# A nanobody on a stress-responsive A/B barrel protein, mutation by mutation

The target is a stress-responsive A/B barrel domain protein from Pacificibacter, and the binder is a nanobody of 122 residues. Every structure and every outcome below comes from a model's prediction; none was measured at the bench.

Target: MIIHSVYCAIRAETEQKKIDAVFAKLEKLVTVCDGLLSFQTGPNIDLEHKSQKFTHGFVMKFDSQSALEAYAVHPDHIAAGGDLVAICEGGGDGIMVFDLAV

Starting design: QVQLQESGGGLVQAGGSLRLSCAASGTLDFLYFMGWYRQAPGKERELVAGIFSSGKLLYADSVKGRFTISRDNAKNTVYLQMNSLKPEDTAVYYCAVVLRASPGSAILIQYWGQGTQVTVSS

Folding the sequences together gives this model.
């Protein structure tokens, strides 16, 4: 089981409608990527004030490392990832990823 | 720009074999993945098999044990040996190359071949 956690520094002026569209593309990947079991996202309430620049994020669960690897090169993921990078402060530098084998 | 030249498709009876090849040329800096995808009529394009730049292999579950991916690094060419073919393998097979935009970049760039038809008759 792989827990794929992604945190992103979305630019403050980005319209909520645009943010929602990117996250909807990411959520749709659950229906097209084999072994992608779930997608979860929600408001960053940042109770301890330790999120730094990372304002948004999501968590995906994969049944295997092979499923995560297939996801990485899936055309719909590459497109959605590009859209996410385009709204992040510093582009790819605004994205932090943890892949935890559990 | 990247150019992809596919070959080896055709008509074959169930249980038969085909070998696809895809030669990549042009600017291949920061190559991340080379592989094959397929699309049957009315279906979305799906991964079949490929090779990461690390040498790690990736197969769809539906083709494991029947298909073998290999690569000739000197020619930037990948081969897909397809054995024990089934009517369900009938599709257009597309070669794809994925590059990183720069070293360590999260930005990926994907290029597609024109596709080659594989038809497996019962």
């Amino acid at each position: 089981m792989i827990i794929h956690s992604v945190y992103c520094a979305i630019r403050a002026e980005t319209e909520q409608k645009k943010i929602d569209a990117v996250f909807a593309k990411l959520e749709k990947l659950v229906t097209v990527c084999d072994g992608l079991l779930s997608f979860q996202t929600g408001p960053n309430i940042d109770l301890e004030h330790k999120s730094q620049k990372f304002t948004h994020g999501f968590v995906m669960k994969f049944d295997s490392q092979s499923a995560l690897e297939a996801y990485a090169v899936h055309p719909d993921h590459i497109a959605a990832g590009g859209d996410l990078v385009a709204i992040c402060e510093g582009g790819g530098d605004g994205i932090m990823v943890f892949d935890l084998a559990v | 720009q990247v150019q992809l030249q596919e070959s080896g498709g055709g008509l074959v009876q169930a249980g038969g074999s085909l070998r696809l090849s895809c030669a990549a040329s042009g600017t291949l800096d920061f190559l991340y993945f080379m592989g094959w995808y397929r699309q049957a009529p009315g279906k979305e394009r799906e991964l079949v098999a490929g090779i990461f730049s690390s040498g790690k292999l990736l197969y769809a579950d539906s083709v494991k044990g029947r298909f073998t991916i290999s690569r000739d690094n000197a020619k930037n060419t990948v081969y897909l040996q397809m054995n024990s073919l089934k009517p369900e393998d009938t599709a257009v097979y597309y070669c794809a190359v994925v590059l990183r935009a720069s070293p360590g970049s999260a930005i990926l760039i994907q290029y597609w071949g024109q596709g080659t038809q594989v038809t497996v008759s019962s």

Residues are counted straight along each chain, so the nanobody numbers don't follow an antibody scheme.

The starting design sits mainly against helical parts of the target. Val73 of the target is a central contact: Tyr32 and Phe33 in CDR1 and Phe52 in CDR2 all rest against it, and the framework residue Tyr37 hydrogen-bonds to its backbone. Nearby, Lys56 forms a salt bridge with the target's Glu69, while Leu58 and Leu47 cover Ala70. CDR3 reaches the target's Ile78 through Val98, Leu108 and Gln110, and Val85 through Ile107. Trp112 sits on Pro75. One awkward spot is the binder's Glu44, which lies close to the target's Asp76, a like charge.

Each mutant below is built on the best design so far and compared with it.

## V98I

Val98 is in CDR3, where it touches the target's Ile78. The mutation adds one carbon to a greasy side chain. It would seem that V98I leaves predicted affinity for the target where it was, so the starting design remains the best. Ile98 keeps Ile78 and also reaches Val73. The extra contact is probably too small a change to matter here.

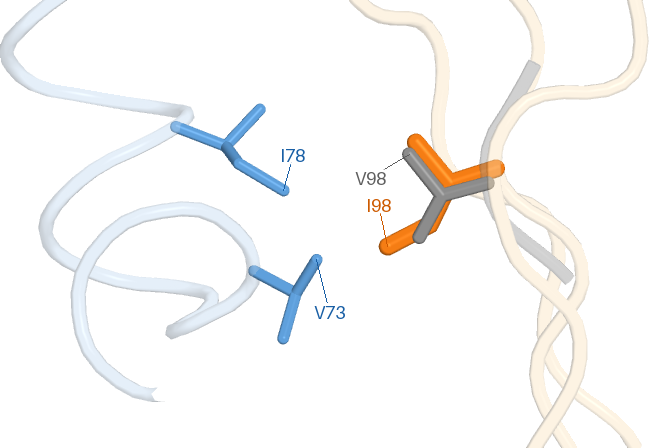
V98I in orange over the old side chain in gray, with the target's Val73 and Ile78 in blue. These views use one predicted model apiece and draw its polar contacts as dashes; the description keeps to bonds found in a majority of the models.

## L58R

Leu58, in CDR2, lies over the target's Glu69 and Ala70. Arginine swaps its greasy side chain for a long, positive one. The predicted outcome of L58R is a plain loss of binding to the target, and the starting design stays in place. The model finds no reliable placement for Arg58. A positive charge might be expected to suit Glu69, but that attraction apparently doesn't make up for the lost greasy contact.

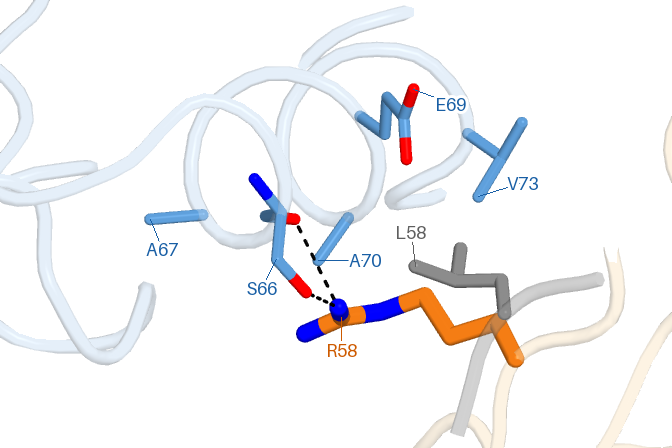
L58R beside the target's Glu69, Ala70 and Val73.

## L58D

The same leucine, still touching Glu69 and Ala70, now becomes a short, negative aspartate. From what the model says, L58D likely diminishes binding, and by a large margin. The starting design is kept. Asp58 has no dependable pose, and the likely problem is a negative charge brought near the target's own negative Glu69.

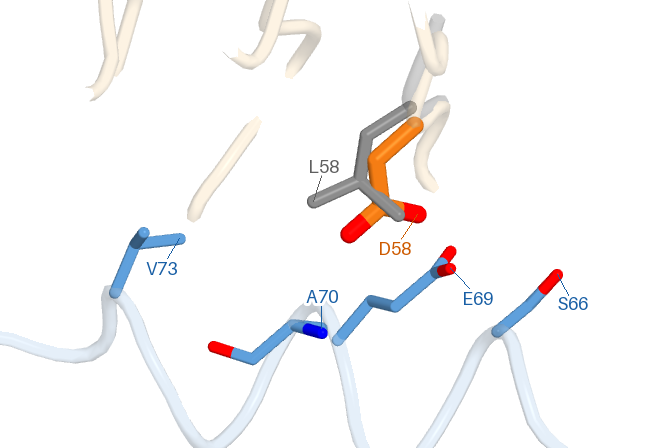
L58D laid onto the earlier design's pose, near the target's Glu69 and Ala70.

## F33L

Phe33 in CDR1 rests against the target's Val73. Leucine keeps the greasy character but loses the aromatic ring. If I had to sum up F33L in a word, it'd be worse, and the predicted drop is large. The starting design holds its place. Leu33 can't be placed with confidence, which suggests that the smaller, ringless side chain is a poor substitute.

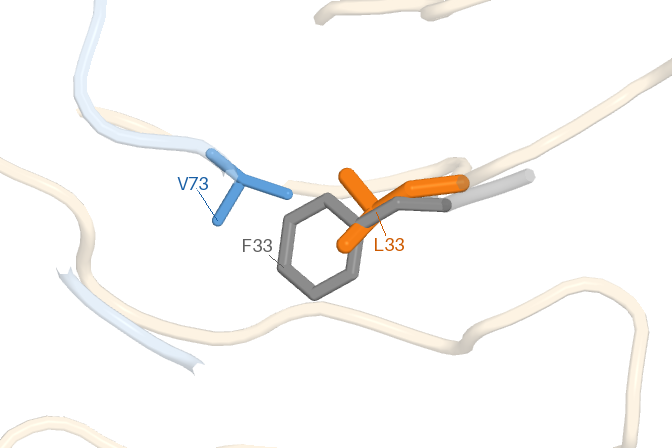
F33L at the target's Val73.

## F33I + L58V

Two positions change at once: Phe33, on the target's Val73, becomes isoleucine, and Leu58, on Glu69 and Ala70, becomes the shorter valine. The F33I + L58V variant, set against the running best, is predicted to be a far weaker binder of the target, so the starting design continues. Neither new side chain settles into a trustworthy position. Both are smaller than what they replace, which may leave the surface less well covered, but this pair can't show which mutation does more harm.

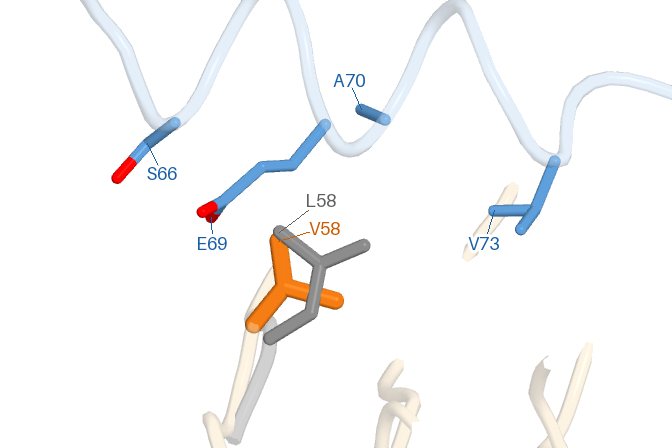
L58V laid onto the earlier design's pose, near the target's Glu69, Ala70 and Val73.

## F52K + Q110W

Phe52 in CDR2 touches the target's Glu69 and Val73, and Gln110 in CDR3 touches Pro75 and Ile78. The first becomes a positive lysine, the second a large aromatic tryptophan. Tried F52K + Q110W; binding to the target drops sharply, per model. The starting design is still the one to beat. Neither replacement has a clear pose. Losing the aromatic ring at 52 may be part of the trouble, but the two effects can't be separated here.

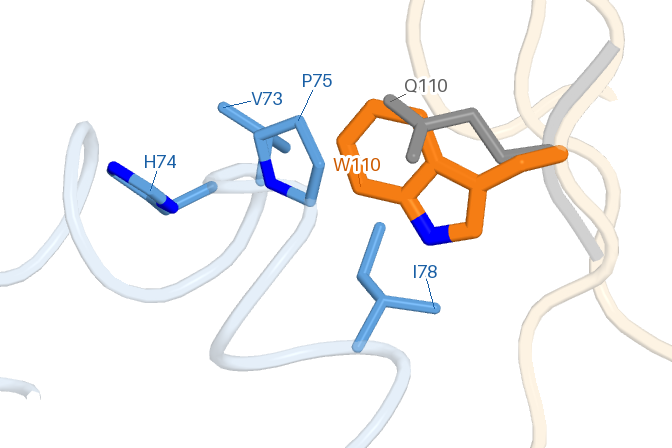
Q110W laid onto the earlier design's pose, with the target's Val73, Pro75 and Ile78.

## L58F

Back at Leu58, over the target's Glu69 and Ala70, the replacement is now a larger greasy residue with a ring. It would seem that L58F leaves predicted affinity for the target about where it was. The starting design carries on unchanged. Phe58 still covers Ala70 but no longer rests on Glu69. Staying greasy probably preserves most of what this position offers.

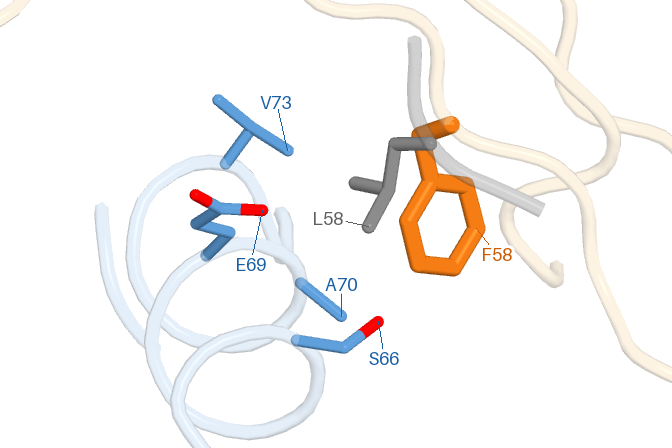
L58F beside the target's Glu69, Ala70 and Val73.

## F52R

This mutation changes Phe52 alone, trading its contacts with the target's Glu69 and Val73 for a long, positive side chain. The predicted outcome of F52R is a loss of binding to the target, and the starting design remains the reference. Arg52 has no well-defined position. As with arginine at 58, a charge opposite to that of Glu69 doesn't appear to repay the loss of a greasy side chain.

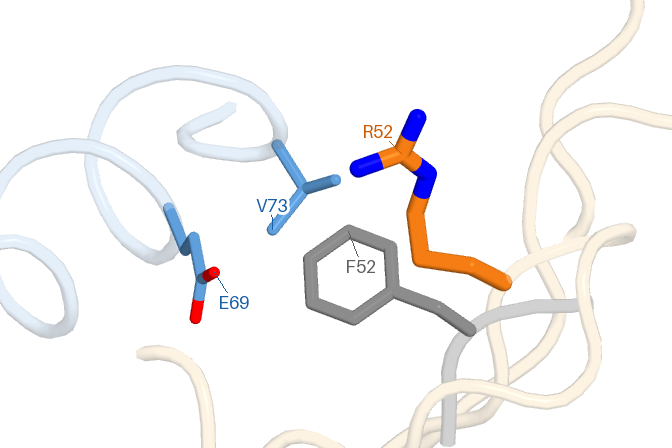
F52R near the target's Glu69 and Val73.

## I107L

Ile107, in CDR3, sits against the target's Val85. Leucine is the same size and just as greasy, but branched differently. From what the model says, I107L likely enhances binding, so this mutant becomes the best design so far. Leu107 keeps Val85, and its neighbor Ala106 now touches the target's Ile95. That added greasy contact may account for the gain.

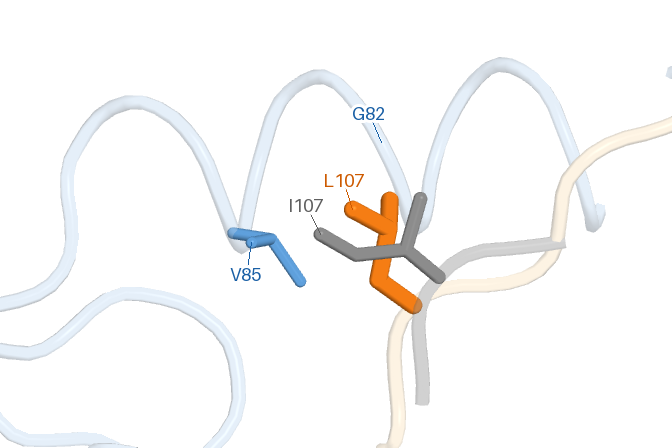
I107L with the target's Gly82 and Val85.

## V98I + Q110I

Built on I107L, this mutant changes two CDR3 residues that both touch the target's Ile78. Val98 becomes isoleucine, and the polar Gln110 becomes a greasy isoleucine. If I had to sum up V98I + Q110I in a word, it'd be better, by the model's account, and it takes over as the best design so far. Ile98 now meets Val73 as well as Ile78, and Ile110 stays on Ile78, while Tyr32 gives up its contact with Val73. A greasy residue at 110 plausibly suits Ile78 better than a polar one. V98I alone made no real difference in the starting design, which hints at Q110I, but the background has changed since then and the credit stays shared.

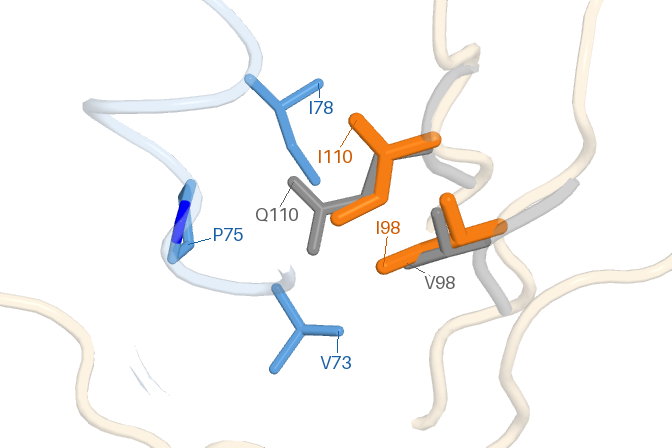
V98I and Q110I beside the target's Val73, Pro75 and Ile78.

## Y32F

Tyr32 in CDR1 now makes only light contact with the target's Ala72 and Val73. Phenylalanine is the same side chain without the hydroxyl. The Y32F variant, set against the running best, is predicted to be a stronger binder of the target, and it becomes the new best. Phe32 makes the same light contact, and Leu47 now rests on the target's Ala70. Removing a polar group beside two greasy residues is a reasonable explanation, though the contacts at 32 itself hardly change.

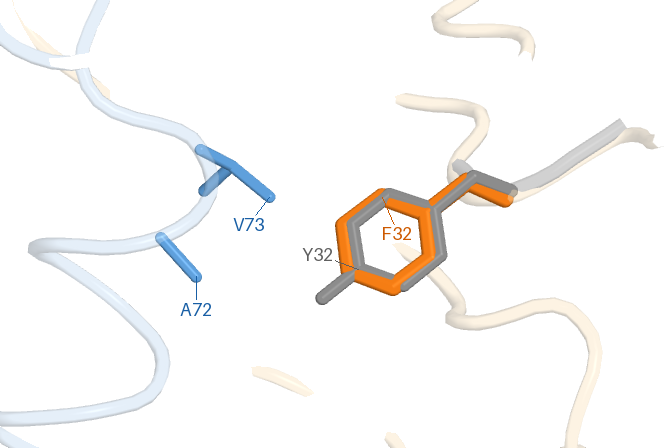
Y32F with the target's Ala72 and Val73.

## I98R

Ile98 touches the target's Val73 and Ile78, and here it becomes arginine. Tried I98R; binding to the target falls steeply, per model. The Y32F design stays on top. The whole pose shifts. Arg98 hydrogen-bonds to the backbone of Ala72, and Lys56 to Ser66, but Leu47 loses Ala70 and Val73, and Lys56 no longer lies against Glu69. A large charged group probably fits badly where a greasy one sat between Val73 and Ile78.

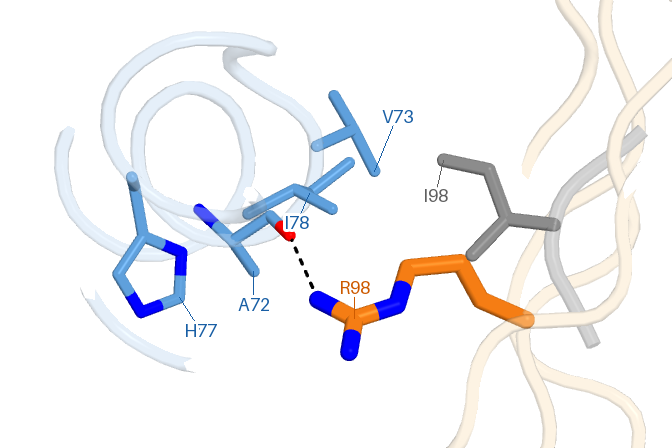
I98R near the target's Ala72, Val73, His77 and Ile78.

## F30Y + S102R

Neither Phe30 in CDR1 nor Ser102 in CDR3 has a steady contact with the target. The first gains a hydroxyl, the second becomes a long, positive arginine. It would seem that F30Y + S102R leaves predicted affinity for the target roughly where it was, so the Y32F design is retained. Arg102 forms a salt bridge with the target's Asp93, while Tyr30 still touches nothing steadily. A salt bridge at the edge of an interface may bring little net benefit, since both charges must give up water to form it.

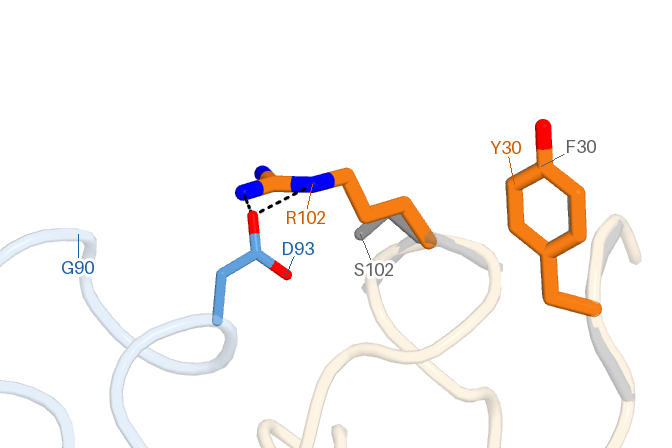
S102R and F30Y, with the target's Gly90 and Asp93.

## A106G

Ala106 in CDR3 touches the target's Gly92 and Ile95. Glycine removes its only side-chain carbon. The predicted outcome of A106G is a loss of binding to the target, and the best design so far is unchanged. Gly106 keeps only faint contact with Val85 and Gly92, and Ile95 is lost. Even a single methyl group seems useful here, though glycine's added flexibility could also play a part.

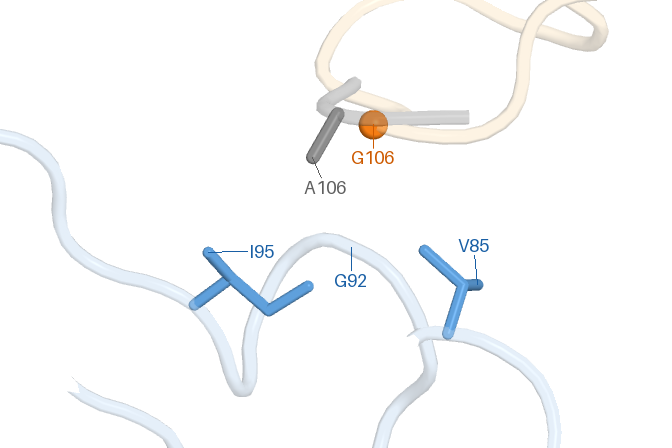
A106G beside the target's Val85, Gly92 and Ile95.

## F30Y

Phe30 is now changed alone, again from a position without steady target contact. From what the model says, F30Y likely has no effect on binding, and the Y32F design goes forward as before. Tyr30 also finds no steady partner, which fits the result. Leu47 loses its contact with the target's Ala70, yet the prediction doesn't suffer, so that contact alone is a poor guide to outcome.

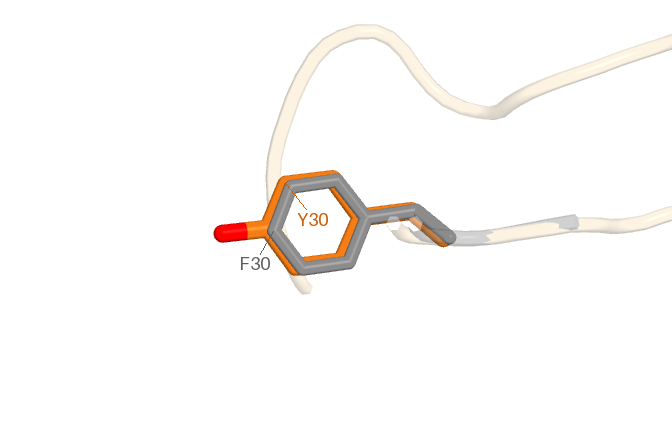
F30Y, with no target residue close enough to be drawn.

## F33M

Phe33, on the target's Val73, becomes methionine, which is greasy and flexible but has no ring. If I had to sum up F33M in a word, it'd be worse, as predicted, and the best design so far stands. Met33 still rests on Val73, and Phe32 joins it there, while Leu47 leaves Ala70. Since contact with Val73 survives, the missing aromatic ring is the likelier reason.

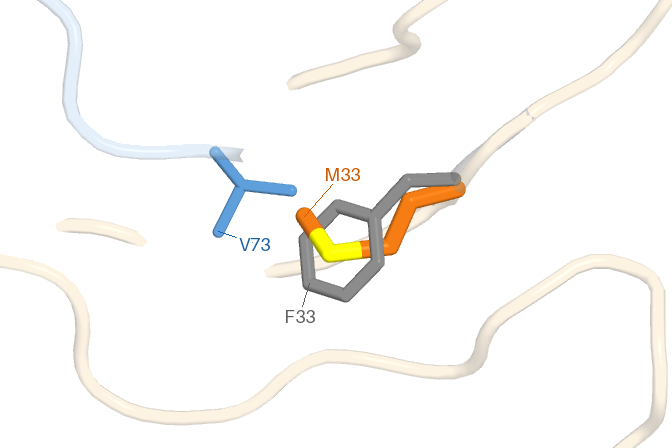
F33M at the target's Val73.

## F52Y

Phe52 touches the target's Glu69 and Val73, and tyrosine adds just a hydroxyl. The F52Y variant, set against the running best, is predicted to be a far weaker binder of the target, so it isn't carried forward. Tyr52 keeps both contacts and even gains a hydrogen bond to the backbone of Glu69, while Leu47 loses Ala70. The contacts don't explain so large a drop.

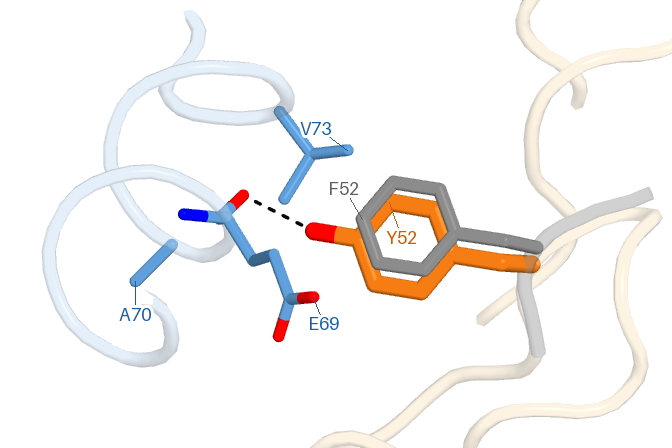
F52Y with the target's Glu69, Ala70 and Val73.

## F52L

The same phenylalanine, on the target's Glu69 and Val73, now becomes leucine. Tried F52L; binding to the target drops, per model, and the Y32F design keeps its lead. Leu52 holds on to Glu69 but loses Val73. Phe32 moves onto Ala72 and Val73, and Lys56 hydrogen-bonds to Ser66, yet these gains don't seem to compensate for the smaller, ringless side chain.

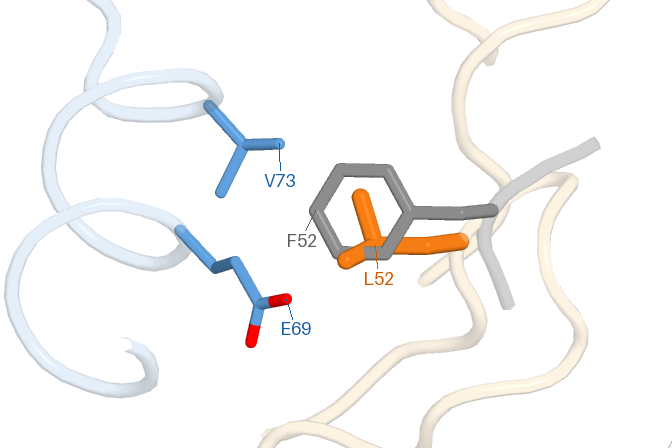
F52L near the target's Glu69 and Val73.

## L107F

Leu107 rests on the target's Val85, and phenylalanine is a bulkier greasy choice. It would seem that L107F leaves predicted affinity for the target lower, so the best design so far is not replaced. Phe107 touches Gly82 as well as Val85, so contact is not what's missing. The ring may simply be too bulky for this spot.

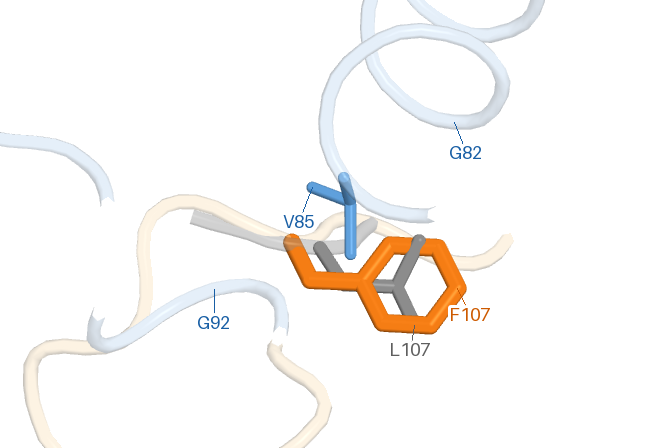
L107F beside the target's Gly82, Val85 and Gly92.

## The final design

The overall best is the Y32F mutant, which carries Y32F, V98I, I107L and Q110I together. It is predicted to bind far better than the starting design, and the model is confident in its interface.

Final design: QVQLQESGGGLVQAGGSLRLSCAASGTLDFLFFMGWYRQAPGKERELVAGIFSSGKLLYADSVKGRFTISRDNAKNTVYLQMNSLKPEDTAVYYCAVILRASPGSALLIIYWGQGTQVTVSS

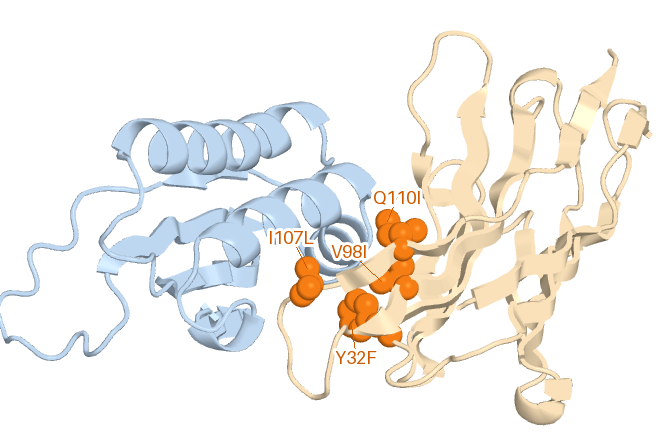
The whole final complex, with the target in pale blue, the binder in pale orange, and the side chains that differ from the start as orange spheres.

## What this target wants from a binder

The predictions favor a mostly greasy binding face centered on the target's Val73, with Ala70 and Ile78 on either side and Val85 and Ile95 farther along.

Positions 33 and 52 of the binder appear to carry much of the load, and both favor phenylalanine. Leucine and methionine at 33 fare worse, as do leucine, arginine and even tyrosine at 52. Position 58 favors a sizeable greasy residue: leucine and phenylalanine are about equal, while either charge hurts. Valine there was tried only alongside F33I, so its own effect is open.

In CDR3, position 98 favors valine or isoleucine and strongly disfavors arginine. Position 107 favors leucine over both isoleucine and phenylalanine, and 106 favors alanine over glycine. Isoleucine at 110 looks promising, but it arrived together with V98I, and tryptophan there was tested only beside F52K. At 32, phenylalanine is favored over tyrosine.

The main thing to avoid is a charge in the greasy center, even a positive one near Glu69, where Lys56 already forms a salt bridge. New polar contacts are also a weak promise: the hydrogen bond of F52Y and the salt bridge of S102R both came without a predicted gain. Against this target, the predictions favor greasy side chains of the right size and shape over simply adding more contacts.